The target, a bacterial SGNH hydrolase-type esterase domain-containing protein: MLVASAALAAYPDRGLRFYNRGISGNKVPDLQARWADDVLALKPDVLSILIGVNDFWHTLSHGYTGTVQDYETQFTALLDETTRALPNARLVILEPFVLRCGAVDDRWFPEFDQRRAAAARVAQHARATFIGLQKTFDDLSRRATPAYWAADGVHPTPAGHAVIAEHWRRAAHL

The starting design, a 76-residue minibinder: MEMRAEIDGNEVTIYIKYDNGSELKAIFDNAPSAKVSSVSYEAVEIDDEKLFALVIEYYDSDGEEVSFNAVLLEKR

Modelled complex:
């Protein structure tokens, strides 16, 4: 899932504008292909990105051949381009995460963990705010079933989305 | 708190009126080709806080129904 948004920074009036440019099934190369027109042209004050689940999942489901190294290299390049084009934008990278239910089973590990670690390294390289989510949802899954937070292990439910949004709010200091 | 939504193609406008009389307007732009089909919200409790999860459903350029969620905190 891709989350890209823009907000008016530190604004005393009560008007906010959010741009949702997420597209189901996107991998990092898909983001790159549309980045200039769909994201950079909007000149967001805050840009949030959650990407990487499909970069792995499509290796299982669609014969995609991208490696952990490809993911890290491509994501790094995407953020390098972004910081050059939007030097004053706040970048927020959300950790890709999965829960063990539905489509998510032992075939996902340990490679998906390596992709989570790669996302953290990419965010650090870009000096972006990084929001860890995997531990949060692992902890929540002990209180309620994994499916309550992500029905197929991948796509958050409304409850799962609310958790993501609250962690974003806290970390972005908006 | 009172909330209403207006749908106009790819755009959803949310109006919130808080109990203290203050108001919030938020605009969600879901890409030019999107056609918003519904807006709803539900209460969710996180760490003993009651929040509202806003759900916007729309059809993307491929005709797939997708959803986007945003959390609107109730102003105290």
């Amino acid at each position: 899932m891709l989350v890209a948004s823009a907000a008016l920074a530190a604004y005393p009036d009560r008007g906010l504008r959010f741009y949702n440019r997420g597209i189901s099934g996107n991998k990092v190369p898909d983001l790159q292909a549309r980045w200039a027109d769909d994201v950079l042209a909007l000149k967001p004050d805050v840009l949030s990105i959650l990407i990487g689940v499909n970069d792995f999942w499509h290796t299982l489901s669609h014969g995609y051949t991208g490696t952990v190294q490809d993911y890290e290299t491509q994501f790094t390049a995407l953020l390098d381009e972004t910081t050059r084009a939007l030097p004053n934008a706040r970048l927020v990278i959300l950790e890709p995460f999965v829960l063990r239910c539905g489509a998510v089973d032992d075939r996902w590990f340990p490679e998906f963990d390596q992709r989570r670690a790669a996302a953290a390294r990419v965010a650090q390289h870009a000096r972006a705010t990084f929001i860890g989510l995997q531990k949060t949802f692992d902890d929540l899954s002990r209180r309620a079933t994994p499916a309550y937070w992500a029905a197929d292990g991948v796509h958050p439910t409304p409850a799962g989305h609310a958790v993501i949004a609250e962690h974003w709010r806290r970390a972005a200091h908006l | 708190m009172e909330m209403r939504a207006e749908i106009d193609g790819n755009e959803v406008t949310i109006y919130i009126k808080y109990d203290n009389g203050s108001e919030l307007k938020a605009i969600f732009d879901n890409a030019p080709s999107a056609k918003v089909s519904s807006v709803s919200y539900e209460a969710v409790e996180i760490d003993d806080e009651k929040l509202f999860a806003l759900v916007i459903e729309y059809y993307d350029s491929d005709g797939e129904e997708v959803s986007f969620n945003a959390v609107l905190l109730e102003k105290r």

The site has two parts. Binder strand 3 pairs with the target strand running through L16, F18 and N20, while the binder's sheet lies against a target helix bearing P158, H161, A162 and E166. All structures and binding effects here, however plausible, are computed rather than measured.

## Candidate 1

Problem: Binder L72, on strand 6, has no steady target contact. If the starting design acquires L72→V, which way does predicted binding move?

Solution: Upward. V72 packs against target A165, E166 and R169, and binder A70 gains target H161. Valine favors strands and probably seats this one better against the helix. The substitution is kept.

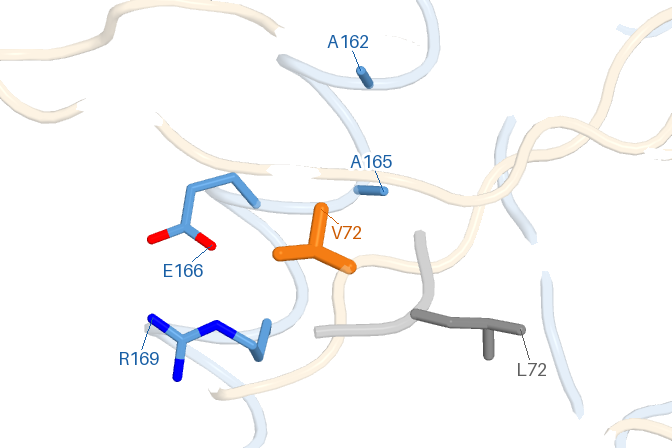
L72→V beside target A162, A165, E166 and R169, with the old side chain gray, the new one orange and target residues blue. Each close-up shows one of several predicted models, with close polar atoms joined by dashes; the discussion ignores those that don't recur across predictions.

## Candidate 2

Problem: Binder N30, on strand 3, hydrogen-bonds to target N20. Would N30→L be a step backward?

Solution: Yes, predicted binding worsens. Leucine only grazes target N20 and R21, and the binder shifts. In this setting, a hydrogen bond seems to be surrendered for little packing.

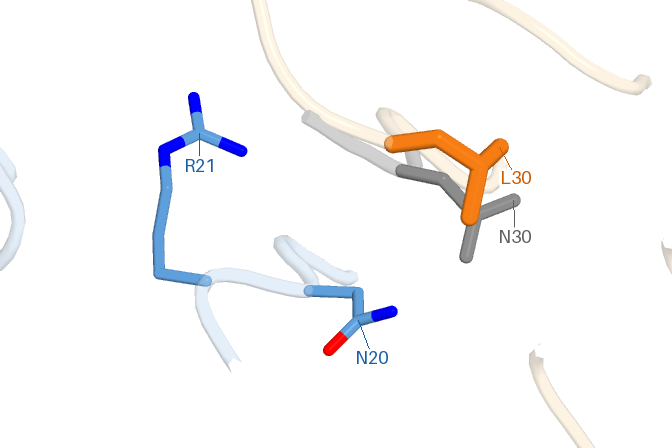
N30→L with target N20 and R21.

## Candidate 3

Problem: Binder A53, on strand 5, rests against target A162. What happens to binding with A53→L?

Solution: It is predicted to fall. Leucine reaches target P158 as well as A162, but the binder moves and its E42 loses target P158 and A159. The space probably suits a small side chain.

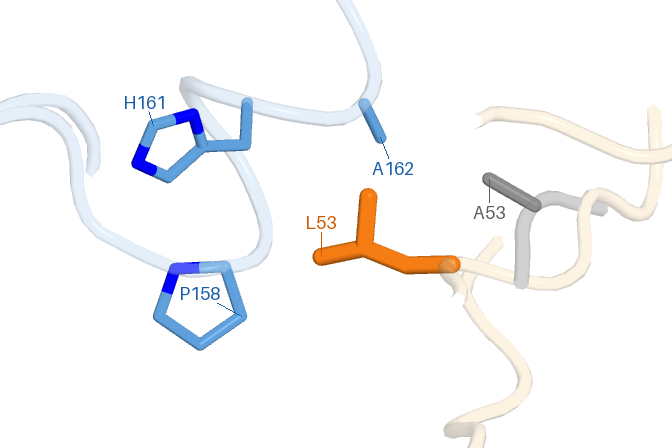
A53→L with target P158, H161 and A162.

## Candidate 4

Problem: Binder V55, on strand 5, packs against target P158. Would binding suffer with V55→T?

Solution: Yes, it is expected to suffer. Threonine holds no steady contact, and the pose changes. Its shape resembles valine's, so the likely cause is a hydroxyl replacing a methyl beside the nonpolar proline ring.

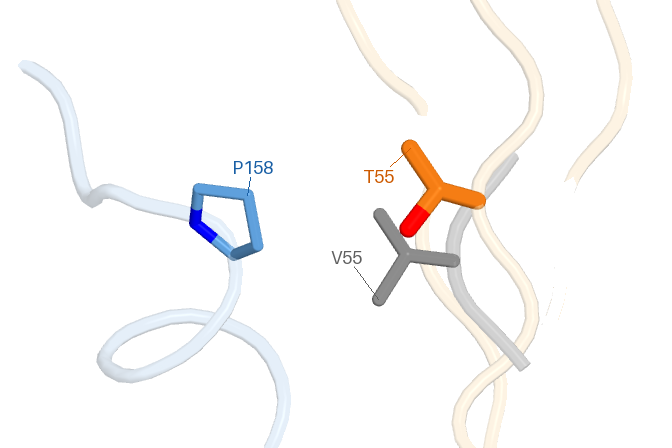
V55→T with target P158.

## Candidate 5

Problem: Binder A53 touches target A162. Would A53→W mature affinity?

Solution: No, it erodes predicted affinity. Tryptophan meets target P158 instead of A162, and binder E42 and V44 lose contacts with the helix. As with leucine, bulk seems to displace the sheet.

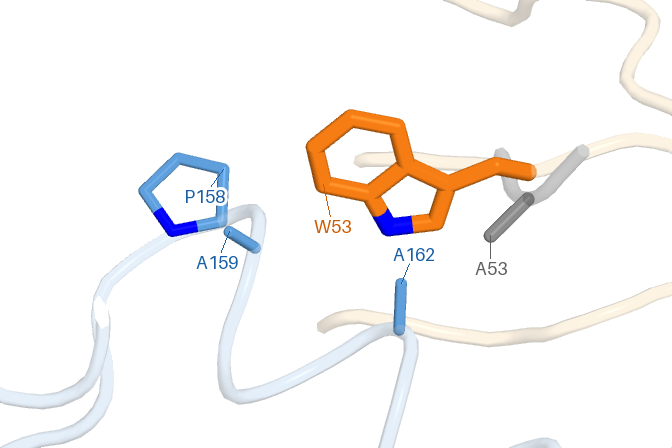
A53→W with target P158, A159 and A162.

## Candidate 6

Problem: Binder V71, on strand 6, only brushes target A165. If the best design so far acquires V71→F, which way does binding move?

Solution: Downward, the prediction says. The ring packs against target F18, and binder S67 replaces Y58 as a hydrogen-bond partner of target N20. These contacts do not explain the decline.

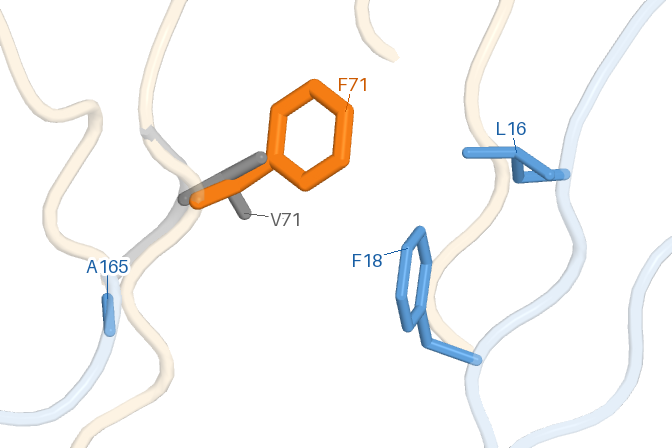
V71→F with target L16, F18 and A165.

## Candidate 7

Problem: Binder A31, in a loop, makes a backbone hydrogen bond with target N20. Would A31→P be a step backward?

Solution: No, predicted binding stands roughly still. Proline lacks a backbone NH and packs on target N20 instead. In the shifted pose, binder N30 bonds to target R21, perhaps compensating. Alanine stays.

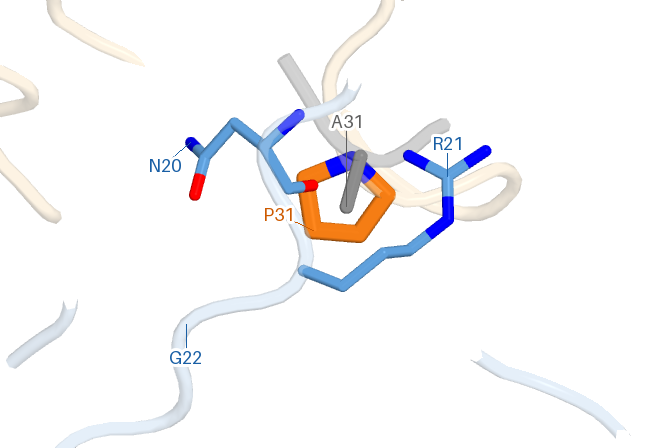
A31→P with target N20, R21 and G22.

## Candidate 8

Problem: Binder A70, on strand 6, packs against target H161. What happens with A70→D?

Solution: Modelled binding goes down. Aspartate adds a hydrogen bond to target H161, but the binder shifts and loses contacts with target N20 and A159. A larger, charged group may fit poorly here.

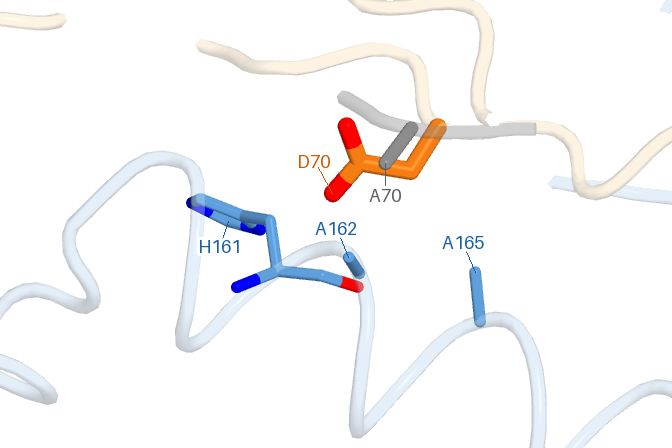
A70→D with target H161, A162 and A165.

## Candidate 9

Problem: Binder L51, on strand 5, touches target E166, and binder A70 touches target H161. Would binding suffer with both L51→R and A70→W?

Solution: Yes, predicted binding suffers. Arginine forms a salt bridge with target E166 but approaches the like-charged R169. Tryptophan spreads over target P158, H161 and A162, and the pose moves. Repulsion or crowding could be responsible; neither substitution is tested alone.

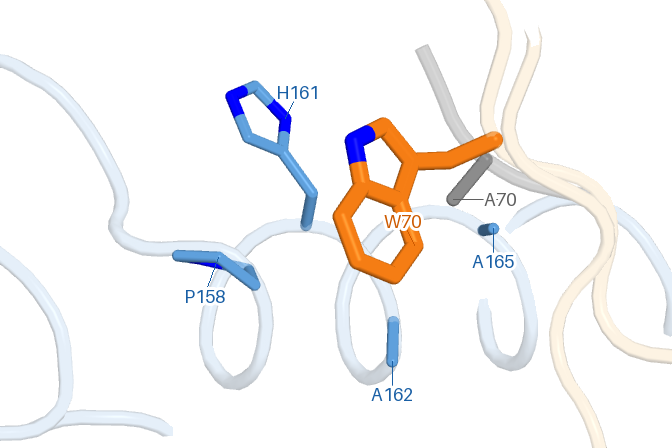
A70→W with target P158, H161, A162 and A165.

## Candidate 10

Problem: Binder E65, in a loop, hydrogen-bonds to target S24. Would E65→Y mature affinity?

Solution: Yes, predicted affinity improves. Tyrosine packs on target S24 and H161 and hydrogen-bonds to the latter. The binder resettles, its V55 gaining target H161 and A162 while N30 and Y58 release target N20. The ring probably offers packing that glutamate cannot. Y65 is carried forward.

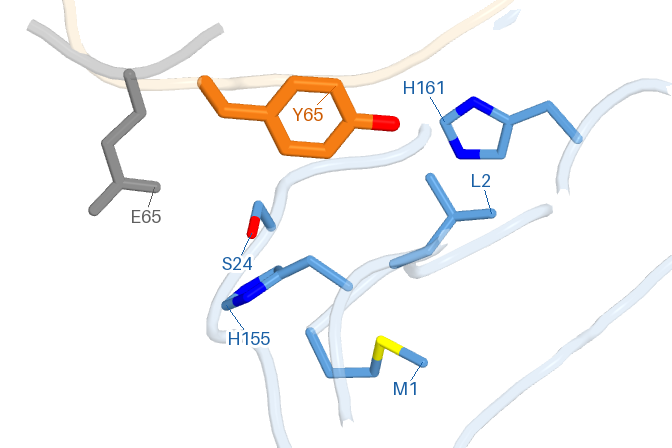
E65→Y with target M1, L2, S24, H155 and H161.

## Candidate 11

Problem: Binder N30 now barely reaches target N20 and R21, while binder E57, on strand 5, touches target P158. With N30→L and E57→M together, which way does binding move?

Solution: Upward, as modelled. Leucine packs on target N20, with a backbone hydrogen bond to R21, and methionine packs on target H161. The pose adjusts, bringing binder A31 against target R21 and I23. Unlike in candidate 2, position 30 has no hydrogen bond to lose, which may matter. This comparison cannot divide the credit, and both substitutions are kept.

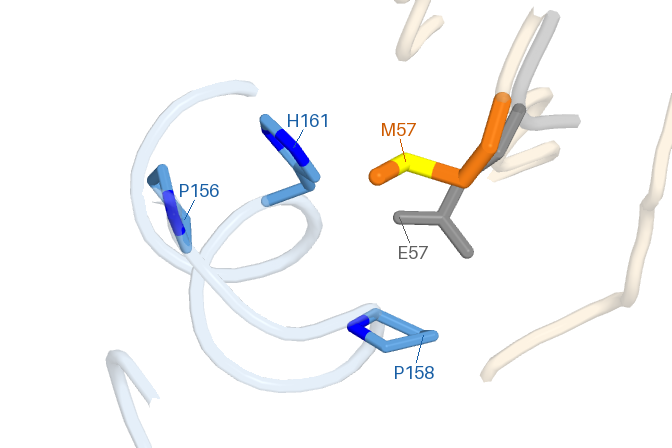
E57→M with target P156, P158 and H161.

## Candidate 12

Problem: Binder M57 lies against target H161. Would M57→Q be a step backward?

Solution: Yes, predicted binding worsens sharply. Glutamine touches target P158 instead, as glutamate did, and binder L30 and A31 lose packing on target N20 and I23. Methionine's nonpolar chain against the histidine probably helps hold both parts of the interface in place.

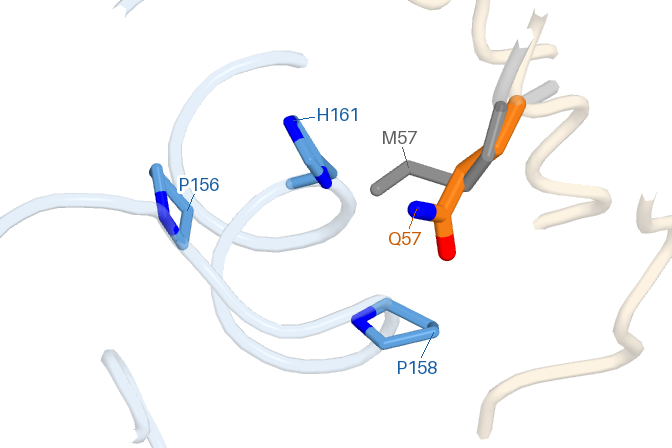
M57→Q with target P156, P158 and H161.

## Candidate 13

Problem: Binder L30 packs on target N20 and bonds to R21. What happens with the reversion L30→N?

Solution: Predicted binding drops steeply. Asparagine scarcely touches either residue, and binder A31 loses target R21 and I23. Leucine thus matters in this design despite its showing in candidate 2, probably because the pose reached with Y65 and M57 lets it pack.

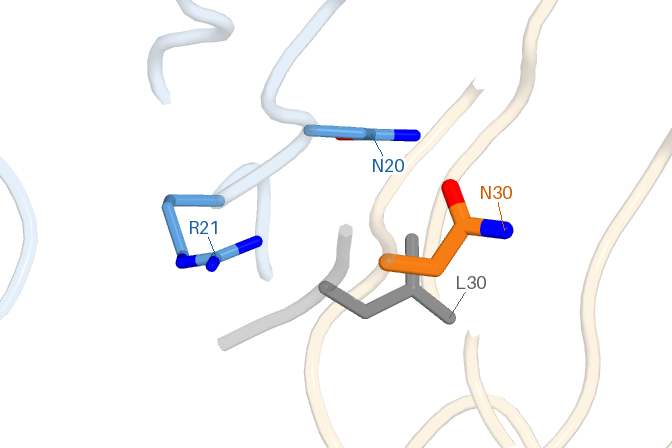
L30→N with target N20 and R21.

## Candidate 14

Problem: Binder I27, on strand 3, pairs its backbone with target L16 and F18 and packs on R17. Would binding suffer with I27→V?

Solution: No, it is predicted to hold steady. Valine keeps all these contacts, so the extra carbon seems unimportant. Isoleucine is retained.

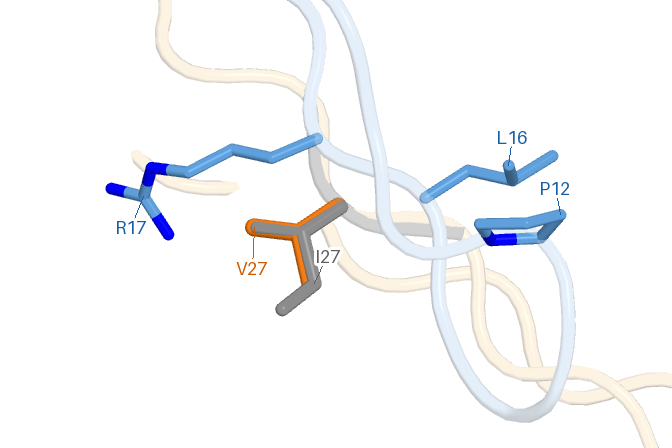
I27→V with target P12, L16 and R17.

## Candidate 15

Problem: Binder S67, on strand 6, hydrogen-bonds to target N20 and the backbone of G22. Would S67→A mature affinity?

Solution: No, computed affinity stays about flat. Alanine loses both bonds and only skims target N20, G22 and S24. The bonds may barely repay the cost of displacing water. Serine remains.

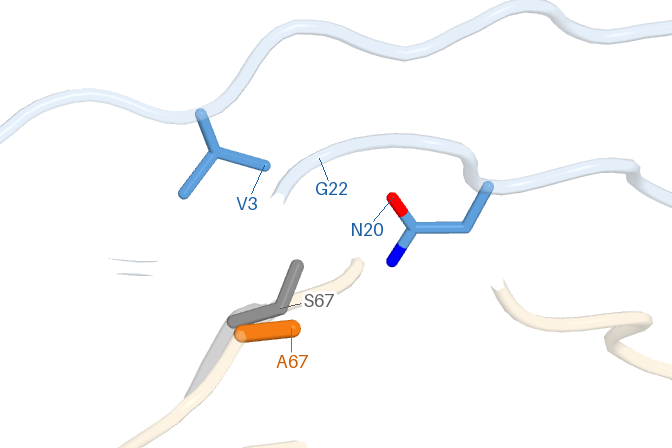
S67→A with target V3, N20 and G22.

## Candidate 16

Problem: Binder N69, on strand 6, hydrogen-bonds to and packs against target N20. With N69→F, which way does binding move?

Solution: Far downward, by prediction. Phenylalanine leaves target N20 for A6. The binder shifts, its A31 losing target R21 and I23 and its V55 losing target H161. A compact polar partner for target N20 probably anchors this pose.

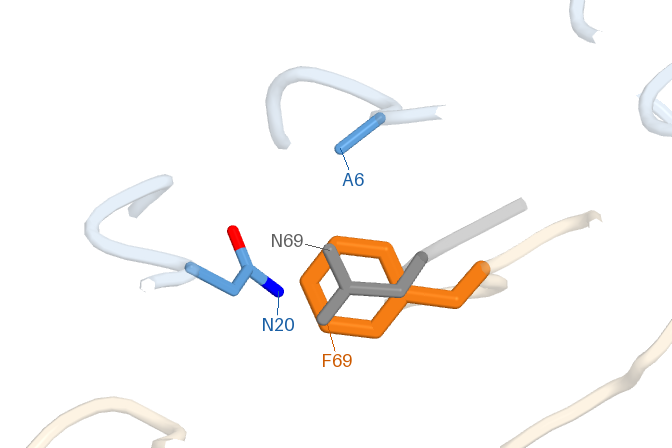
N69→F with target A6 and N20.

## What the target wants

The best design overall is candidate 11, carrying L72→V, E65→Y, N30→L and E57→M: MEMRAEIDGNEVTIYIKYDNGSELKAIFDLAPSAKVSSVSYEAVEIDDEKLFALVIMYYDSDGEYVSFNAVVLEKR

Its interface is confidently modelled, and it is predicted to bind far better than the start.

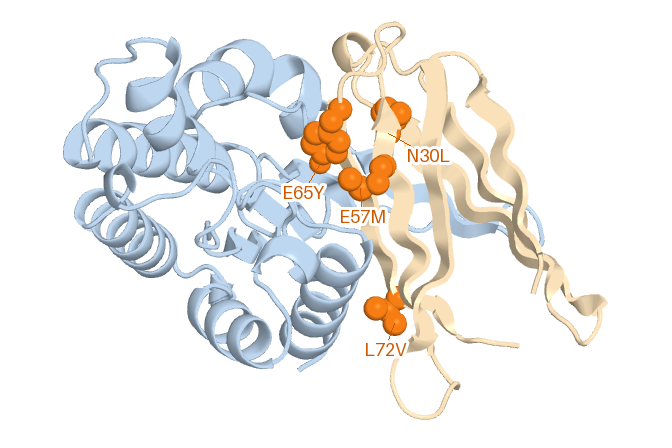
The final complex, with the target pale blue, the binder pale orange and side chains that differ from the start as orange spheres.

Along the target strand, the modelled binder pairs its backbone at K25, I27, D29 and A31, with salt bridges from E11 and D29 to target arginines. Around target N20, the predictions favor asparagine at binder position 69 and, in the final pose, leucine at 30. Positions 27 and 67 tolerate slightly smaller residues.

Against the helix, they favor nonpolar side chains of the proper size: alanine at binder positions 53 and 70, valine at 55 and 72, and methionine at 57 beside target H161. They also favor tyrosine at 65, which ends up against target S24 and H155.

The predictions argue against bulk at binder positions 53, 69 and 71, polar replacements at 55 and 57, and aspartate at 70. An added contact is no guarantee of predicted gain, and a substitution disfavored in one pose can be favored in another.